Client: The target is a DUF4178 domain-containing protein from Bacillales.

Target sequence: MGTLTITRFNGVEKFRLSESKAYCTYKHEEDGSKRIMMWFEAETDEEPMMTVPDTEGLHMNPNAEITIYLDELDLNHFGVRRYEIEAGYDHEQDNWDARLYYFEHQDVDRNVLMLEYKGQGVFGFQWKGSTTDICYYDGSKPDAILEVEGEFLLEEYEQW

Starting minibinder: MTTRELYDRVLGQYEALLDFVADNPDVLRRDPLIRHRSEKDIPYYEKSLAKLAAAIAAQEARQ

Co-folded model of the target and the binder:
């Protein structure tokens, strides 16, 4: 069973994953080179497993995503890997590499992603990062901690 | 941030996404991540707006 956890200043919000998918494609760079782009998407059940008092019955089932770039992908020799993504928005590529959705979208920063290829298209997945509090976007409360873990299934994708 | 302020922010992001999709068919055709993300984000924002609208209506009914 996979979970998405948001640790906030006033408690923990926790959700069961309803979808946990991995995608892989090539990104064609302007200089003609190719990079492998792999992204992971988490969607959650409508009903939370845990909430905090200040939602007062107003909450949203979150989505989250994180993207990594590889020089090559050999699933037979993937093993266990650790990726660090300091900023969720990549100013050089003008793209979001880590996002949390809770009503609206926001960057997730200071990310650590642990991946283990378990065979048959399955990735063991553990992601931790930091983001602005989901109900206090103005930064008036401490940052929240996002944790997403589970088994992510590699889907088919269109080639570019 | 009030519920109305959050609604207005989400609405702005939703409308910007719709404009992006309408204005950038070549980007969507060539970039599977952006295309996929756009396809998933639209219904997510619509659901978000519906929840926020219901919350606003409930608050006003209590007054």
């Amino acid at each position: 069973m996979g979970t998405l956890t948001i640790t906030r200043f006033n408690g923990v919000e926790k959700f069961r994953l309803s979808e946990s998918k991995a995608y892989c494609t090539y990104k064609h760079e302007e200089d003609g080179s190719k990079r492998i782009m792999m992204w992971f998407e988490a969607e959650t059940d409508e009903e939370p497993m845990m909430t905090v008092p200040d939602t007062e019955g107003l909450h949203m089932n979150p989505n989250a995503e994180i993207t990594i770039y590889l020089d090559e992908l050999d699933l037979n020799h993937f093993g266990v890997r650790r990726y660090e993504i300091e900023a969720g928005y990549d100013h050089e590529q003008d793209n979001w590499d880590a996002r949390l959705y809770y009503f609206e979208h926001q960057d997730v920063d200071r990310n650590v992603l642990m991946l283990e290829y378990k065979g048959q298209g399955v990735f063991g997945f553990q992601w931790k990062g930091s983001t602005t509090d989901i109900c206090y976007y103005d930064g008036s409360k401490p940052d929240a901690i996002l944790e997403v873990e589970g088994e992510f299934l590699l889907e088919e994708y269109e080639q570019w | 941030m009030t519920t109305r302020e959050l609604y207005d922010r989400v609405l702005g992001q939703y409308e910007a996404l719709l404009d992006f999709v309408a204005d950038n068919p070549d980007v969507l055709r060539r970039d599977p991540l952006i295309r996929h993300r756009s396809e998933k984000d639209i219904p997510y924002y619509e659901k978000s707006l519906a929840k926020l609208a219901a919350a606003i209506a409930a608050q006003e009914a209590r007054q």

Consultant: All structures and binding outcomes here are computed predictions, not laboratory measurements.

Client: The first mutant is p.Tyr44Glu, in the binder's helix 3. The tyrosine lies against target Met60, Asn63, Tyr101 and Phe103 and hydrogen-bonds to the target backbone. What happens?

Consultant: Predicted binding is essentially unchanged, so the starting design stays. The glutamate hydrogen-bonds to target Asn63 and His105 and still touches Tyr101, but sits near negatively charged Glu43. New polar contacts may offset the lost ring packing.

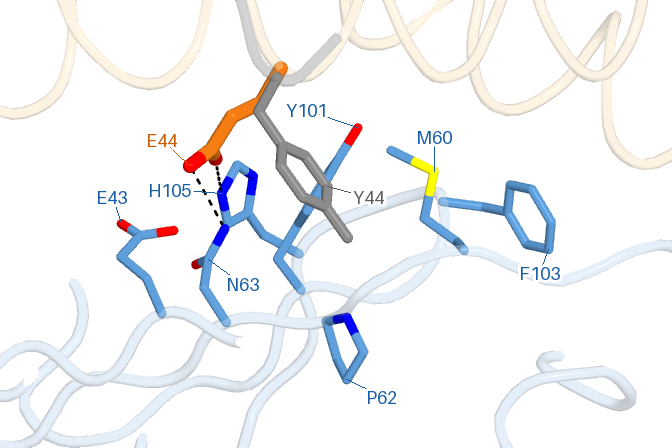
The swap p.Tyr44Glu, with the old side chain gray, the new one orange, and target residues including Asn63, Tyr101 and His105 blue. Dashes in these pictures mark polar contacts in a single prediction; a bond that most other predictions lack is treated as absent in the text.

Client: What about p.Val10Lys in helix 1, where the valine rests against target Phe103 and Glu104?

Consultant: It comes out far behind in the prediction. The lysine hydrogen-bonds to the backbone of target Tyr102 and Phe103, but binder Asp41 loses its hydrogen bond to target Tyr101. Fitting a long, charged chain here may unsettle the surrounding interface.

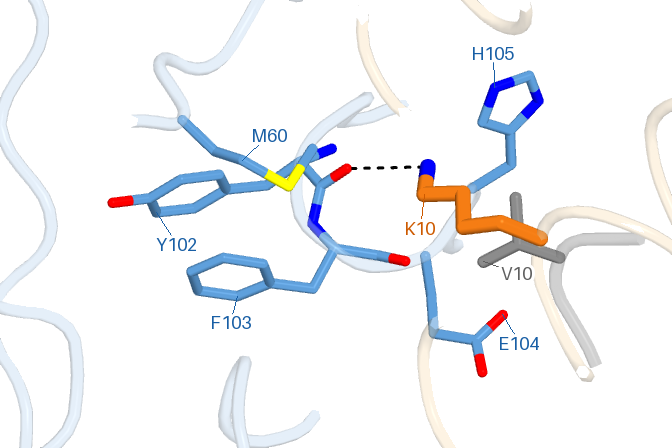
The swap p.Val10Lys beside target Tyr102, Phe103 and Glu104.

Client: In helix 3, binder His36 touches target Tyr23 and hydrogen-bonds to Glu41. How does p.His36Arg fare?

Consultant: Predicted binding is improved, making this the best design so far. The arginine forms a salt bridge with target Glu41, hydrogen-bonds to Tyr23 and lies against Trp39. Its reach and dependable positive charge probably suit this acidic and aromatic patch of strands.

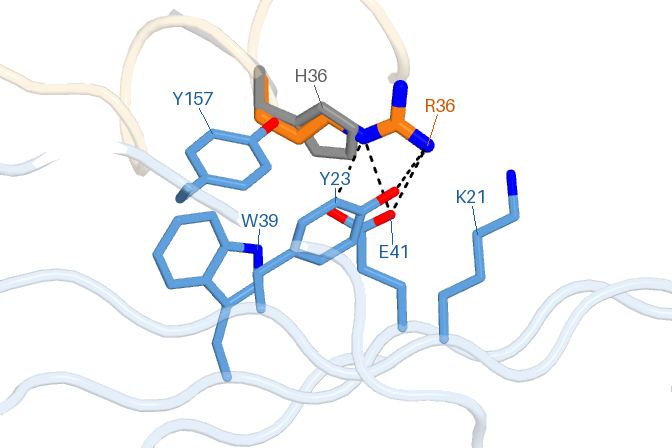
The swap p.His36Arg beside target Tyr23, Trp39 and Glu41.

Client: On that background, take p.Lys40Arg, p.Lys47Arg and p.Leu52Ile, all in helix 3. Binder Lys40 pairs with target Glu41 and Glu43, Lys47 with target Glu46, and Leu52 touches target Phe103.

Consultant: The prediction is about level, and the swaps are dropped. Binder Arg40 bridges target Glu41 and Glu65, and the isoleucine keeps the leucine's contact. Binder Arg47 only grazes target Met60, and the salt bridges to Glu46 disappear. Gains and losses may cancel.

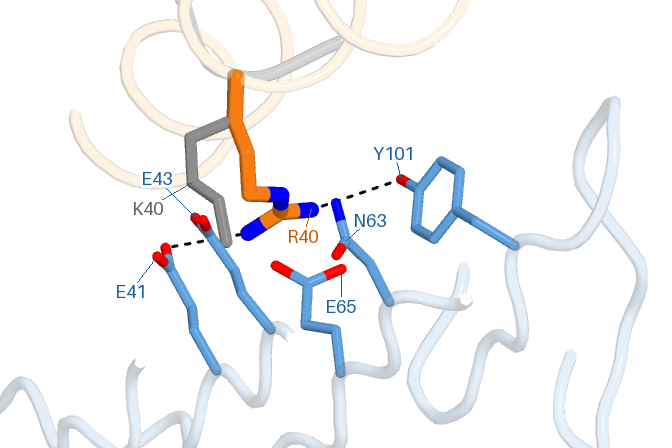
The swap p.Lys40Arg beside target Glu41, Glu65 and Tyr101.

Client: And p.Lys40Arg alone, replacing the lysine that pairs with target Glu41 and Glu43?

Consultant: Predicted binding is about the same, so the lysine stays. Arginine keeps target Glu41 and exchanges Glu43 for Glu65, apparently an even trade among acidic partners.

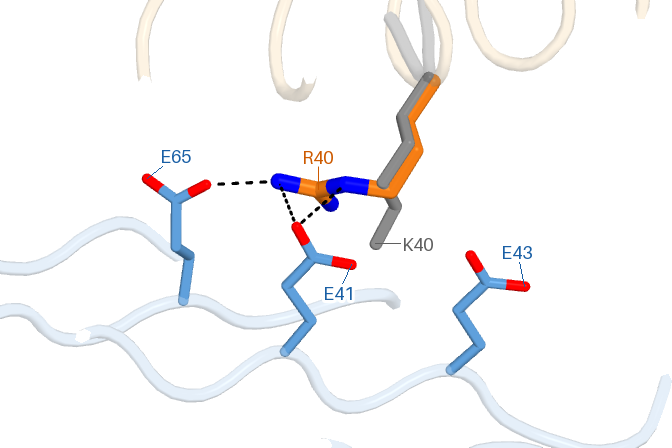
The swap p.Lys40Arg beside target Glu41, Glu43 and Glu65.

Client: Suppose p.Lys40Arg comes with p.Gln13Glu and p.Asp31Asn. Binder Gln13, in helix 1, hydrogen-bonds to target Glu104, and Asp31, in a binder loop, touches target Trp160.

Consultant: The calculation favors this mutant, and all three swaps carry forward. Binder Arg40 pairs with target Glu41 and Glu43, while binder Asn31 has no lasting contact. The new glutamate rests on target His105, close to the like charge of Glu104. Since the arginine alone is neutral, the other swaps or the combination presumably matter, but the contacts don't show how.

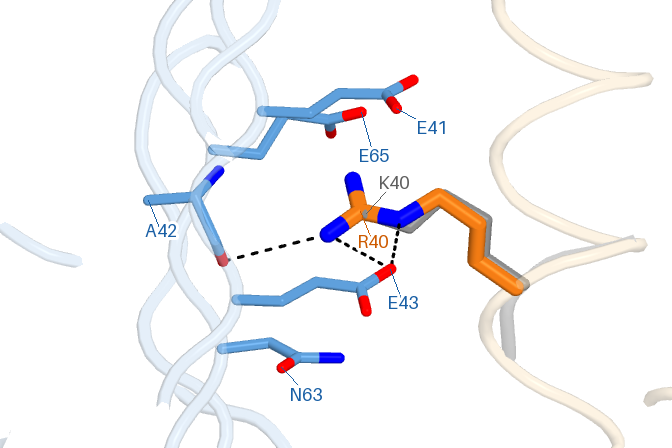
The swap p.Lys40Arg among target Glu41, Glu43 and Asn63.

Client: Next come p.Arg40Phe, p.Tyr45Gly, p.Ser48Tyr and p.Leu52Val. The arginine holds those salt bridges, the tyrosine meets target Glu104 and His105, and the serine and leucine contact target Phe103.

Consultant: Predicted binding is greatly reduced. The phenylalanine touches target Glu41 and Glu43 without balancing their charge, and the glycine makes almost no contact. Binder Tyr48 reaches target Met60, Tyr101 and Phe103, and the valine shifts to target Leu58. Lost salt bridges and a helix-weakening glycine are plausible causes.

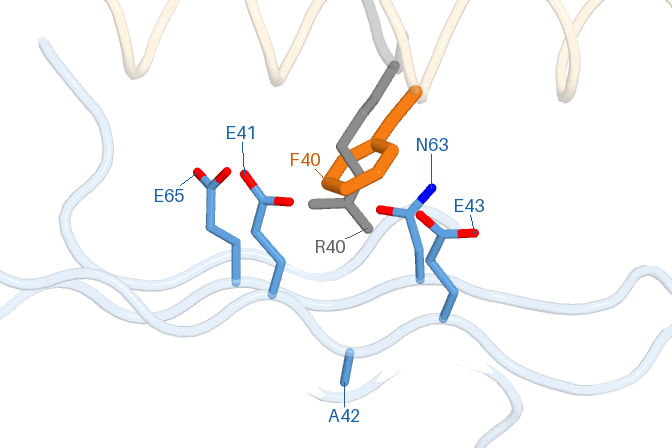
The swap p.Arg40Phe beside target Glu41 and Glu43.

Client: What of p.Leu6Phe, p.Arg36Pro, p.Asp41Ser and p.Leu52Arg? Both leucines touch target Phe103, the arginine engages target Tyr23 and Glu41, and the aspartate bonds with target Arg99 and Tyr101.

Consultant: This mutant is strongly disfavored by the calculation. It has no reliable placement on the target, so new contacts can't be described. Proline may distort helix 3, and a charge may suit target Phe103 poorly, but no swap can be singled out.

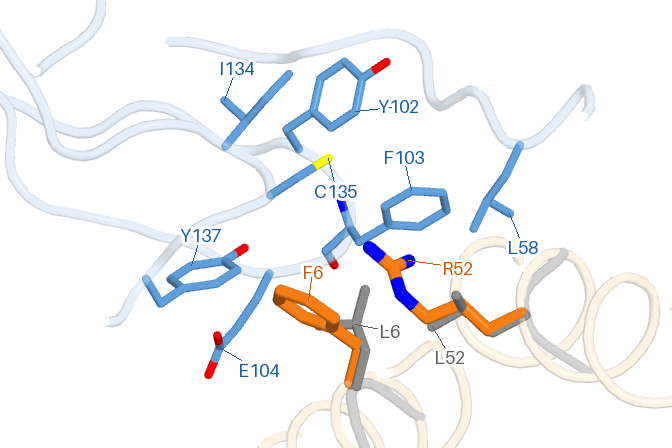
The swaps p.Leu6Phe and p.Leu52Arg, overlaid on the earlier design's pose, near target Leu58, Phe103 and Tyr137.

Client: How about p.Tyr45Leu alone? The tyrosine leans on target Glu104 and hydrogen-bonds to His105.

Consultant: It is predicted to impair binding. Leucine only brushes target Phe103 and Glu104 and cannot make the hydrogen bond, suggesting that the tyrosine's reach and hydroxyl are useful here.

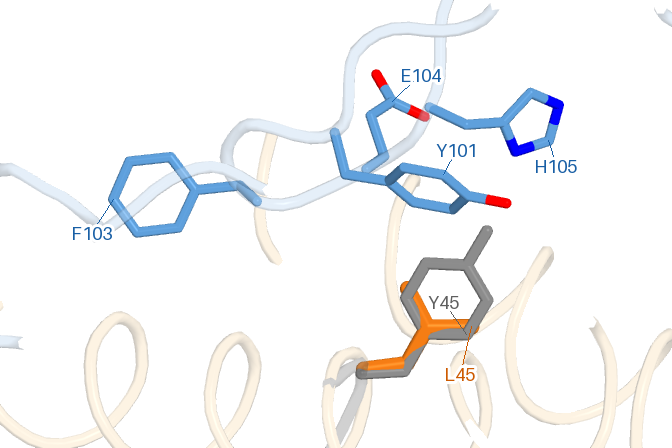
The swap p.Tyr45Leu beside target Phe103, Glu104 and His105.

Client: Consider p.Glu13Tyr, p.Arg37Phe and p.Tyr44Val. The glutamate touches target His105, the arginine bonds with target Glu65, Asn95 and the Trp96 backbone, and the tyrosine spans target Met60, Asn63, Tyr101 and Phe103.

Consultant: The prediction puts it far behind the best design so far. Binder Tyr13 touches target Glu104, Phe37 trades the polar network for target Trp39, and Val44 keeps only target Tyr101. Losing so much hydrogen bonding and packing together probably accounts for it.

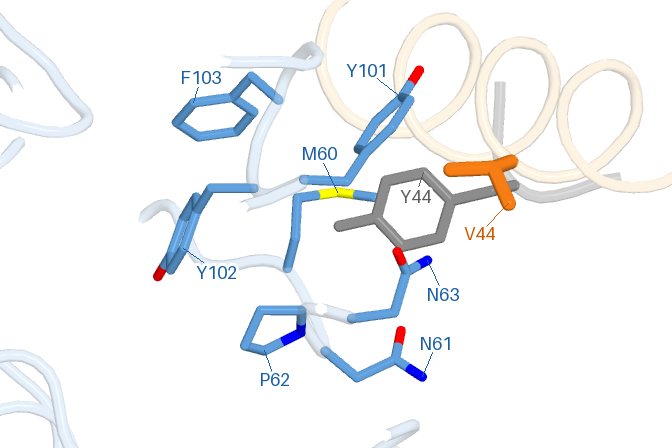
The swap p.Tyr44Val beside target Met60, Asn63, Tyr101 and Phe103.

Client: And p.Glu13Tyr with p.Arg37Lys and p.Leu52Tyr? The first two start from those same contacts, and the leucine sits on target Phe103.

Consultant: Predicted binding falls sharply. Yet the lysine keeps the arginine's bonding partners, binder Tyr13 touches target His105, and binder Tyr52 adds contacts around target Phe103. Elsewhere, binder Arg36 loses its bonds to target Tyr23 and Glu41, so the larger rings may shift the binder, though the cause is uncertain.

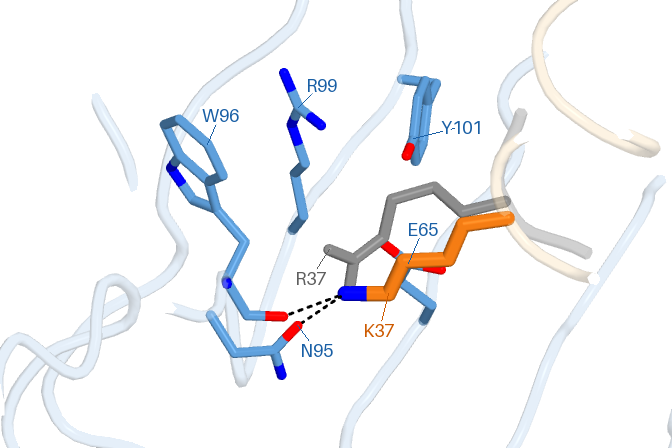
The swap p.Arg37Lys beside target Glu65, Asn95 and Trp96.

Client: What happens with p.Pro32Glu, p.Ser48Val and p.Leu52Trp? The proline touches target Thr25, the others touch target Phe103, and the serine also hydrogen-bonds to its backbone.

Consultant: The calculation heavily disfavors them. The glutamate meets target Trp39. Valine and tryptophan still touch target Phe103, but the serine's hydrogen bond is gone, and binder Leu6 and Val10 lose contact with that ring. Added bulk may crowd helix 1 away.

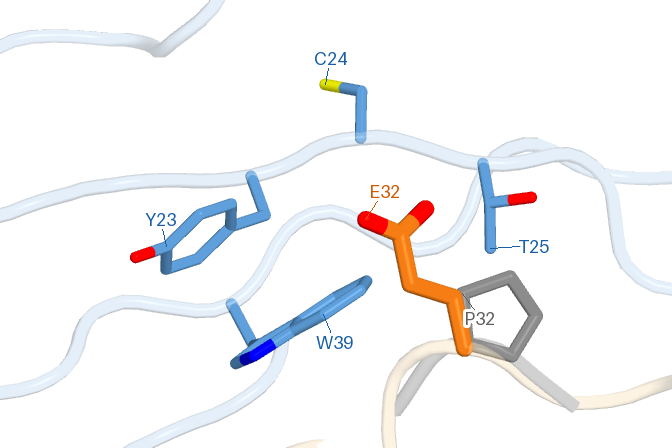
The swap p.Pro32Glu beside target Thr25 and Trp39.

Client: Take p.Arg36Lys, p.Arg40Glu, p.Asp41Pro and p.Tyr45Leu. Both arginines pair with target Glu41, the aspartate pairs with target Arg99, and the tyrosine bonds to target His105.

Consultant: They are predicted to impair binding severely. Those salt bridges vanish: the lysine merely touches target Tyr23, the proline touches target Tyr101, and the glutamate faces the like charge of target Glu41. The leucine makes little contact. Repulsion and a mid-helix proline probably add to the cost seen with p.Tyr45Leu alone.

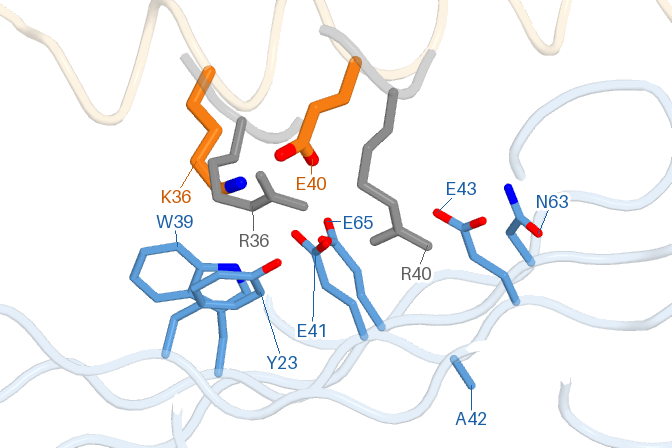
The swaps p.Arg40Glu and p.Arg36Lys beside target Tyr23, Glu41 and Glu43.

Client: How do p.Glu13Asp, p.Glu15Arg, p.Leu33Gln and p.Glu39Leu fare? Binder Glu13 touches target His105, and Leu33 rests on target Met37 and Trp39. Binder Glu15 and Glu39 have no consistent target contact.

Consultant: This mutant comes out ahead in the prediction and becomes the best design so far. The glutamine keeps the leucine's packing and adds hydrogen bonds to target Glu65, Thr67 and Asn95. The aspartate touches target Glu104 and His105, while the other two stay off the interface. The glutamine's bonds are an appealing explanation, but no mutant isolates them.

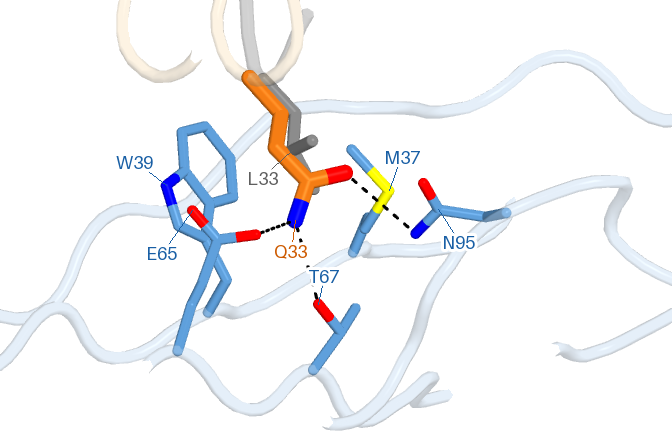
The swap p.Leu33Gln among target Met37, Trp39, Glu65, Thr67 and Asn95.

Client: From there, what about p.Asn31Trp, p.Pro32Phe and p.Arg36Lys? The asparagine grazes target Met37, the proline touches target Thr25, and the arginine bonds with target Tyr23 and Glu41.

Consultant: Predicted binding is much reduced. The tryptophan finds no stable partner, and the phenylalanine lies on target Met37 and Trp39. The lysine pairs with target Glu41 and Glu65 but leaves Tyr23, while binder Gln33 loses its bond to target Glu65. This end of helix 3 may settle less favorably.

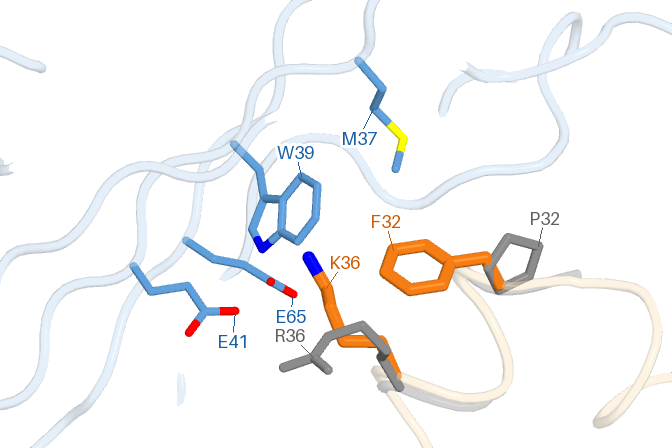
The swaps p.Arg36Lys and p.Pro32Phe near target Met37, Trp39, Glu41 and Glu65, with the old binder overlaid on the new pose.

Client: And p.Tyr44Ala, p.Lys47His and p.Lys51Asn? The tyrosine sits among target Met60, Asn63, Tyr101 and Phe103, and both lysines pair with target Glu46 and lie along Met60.

Consultant: It falls far behind in the prediction. Alanine retains only target Tyr101. The histidine and asparagine hydrogen-bond to the target loop around His59 but give up the salt bridges. Losing both ring packing and charge pairing is the likely cost.

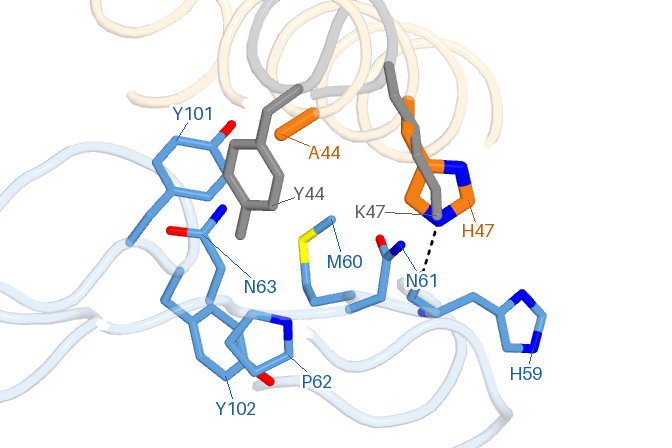
The swaps p.Tyr44Ala and p.Lys47His beside target His59, Met60, Asn61 and Tyr101.

Client: Which design is best overall?

Consultant: The one carrying p.Gln13Asp, p.Glu15Arg, p.Asp31Asn, p.Leu33Gln, p.His36Arg, p.Glu39Leu and p.Lys40Arg relative to the start. Its predicted binding is greatly improved, and its interface is modelled with confidence.

Final sequence: MTTRELYDRVLGDYRALLDFVADNPDVLRRNPQIRRRSLRDIPYYEKSLAKLAAAIAAQEARQ

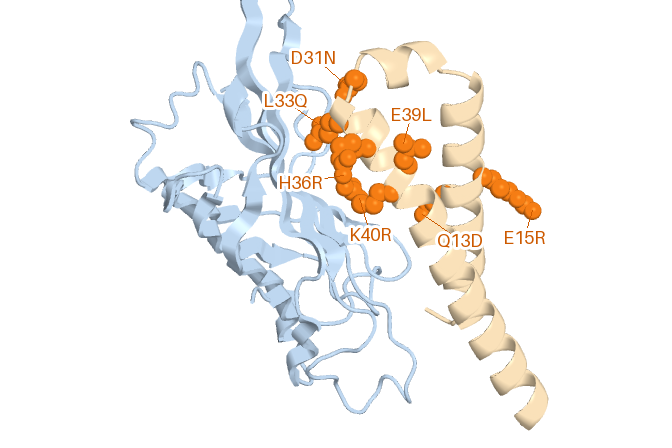
The final complex, with the target pale blue, the binder pale orange and side chains that differ from the start as orange spheres.

Client: What does this target want from a binder?

Consultant: The predictions favor a helix 3 that presents positive charges to the target's glutamates: binder Arg36, Arg37 and Arg40 at the target's Glu41, Glu43 and Glu65 cluster, and binder Lys47 and Lys51 at target Glu46. Arginine at binder position 36 is the only gain shown in isolation, while lysine and arginine perform alike at 40.

They also favor side chains that both pack and hydrogen-bond, such as binder Tyr45 and possibly Gln33. Binder Tyr44 does both, though glutamate matches it in the starting design. Around target Phe103, the favored design keeps binder Leu6, Val10, Leu52 and the small Ser48.

The predictions argue against lysine at binder position 10 and leucine at 45. Less directly, since these swaps come in groups, they discourage extra bulk at 32, 48 and 52, loss of positive charge at 40, and proline or glycine in the middle of helix 3.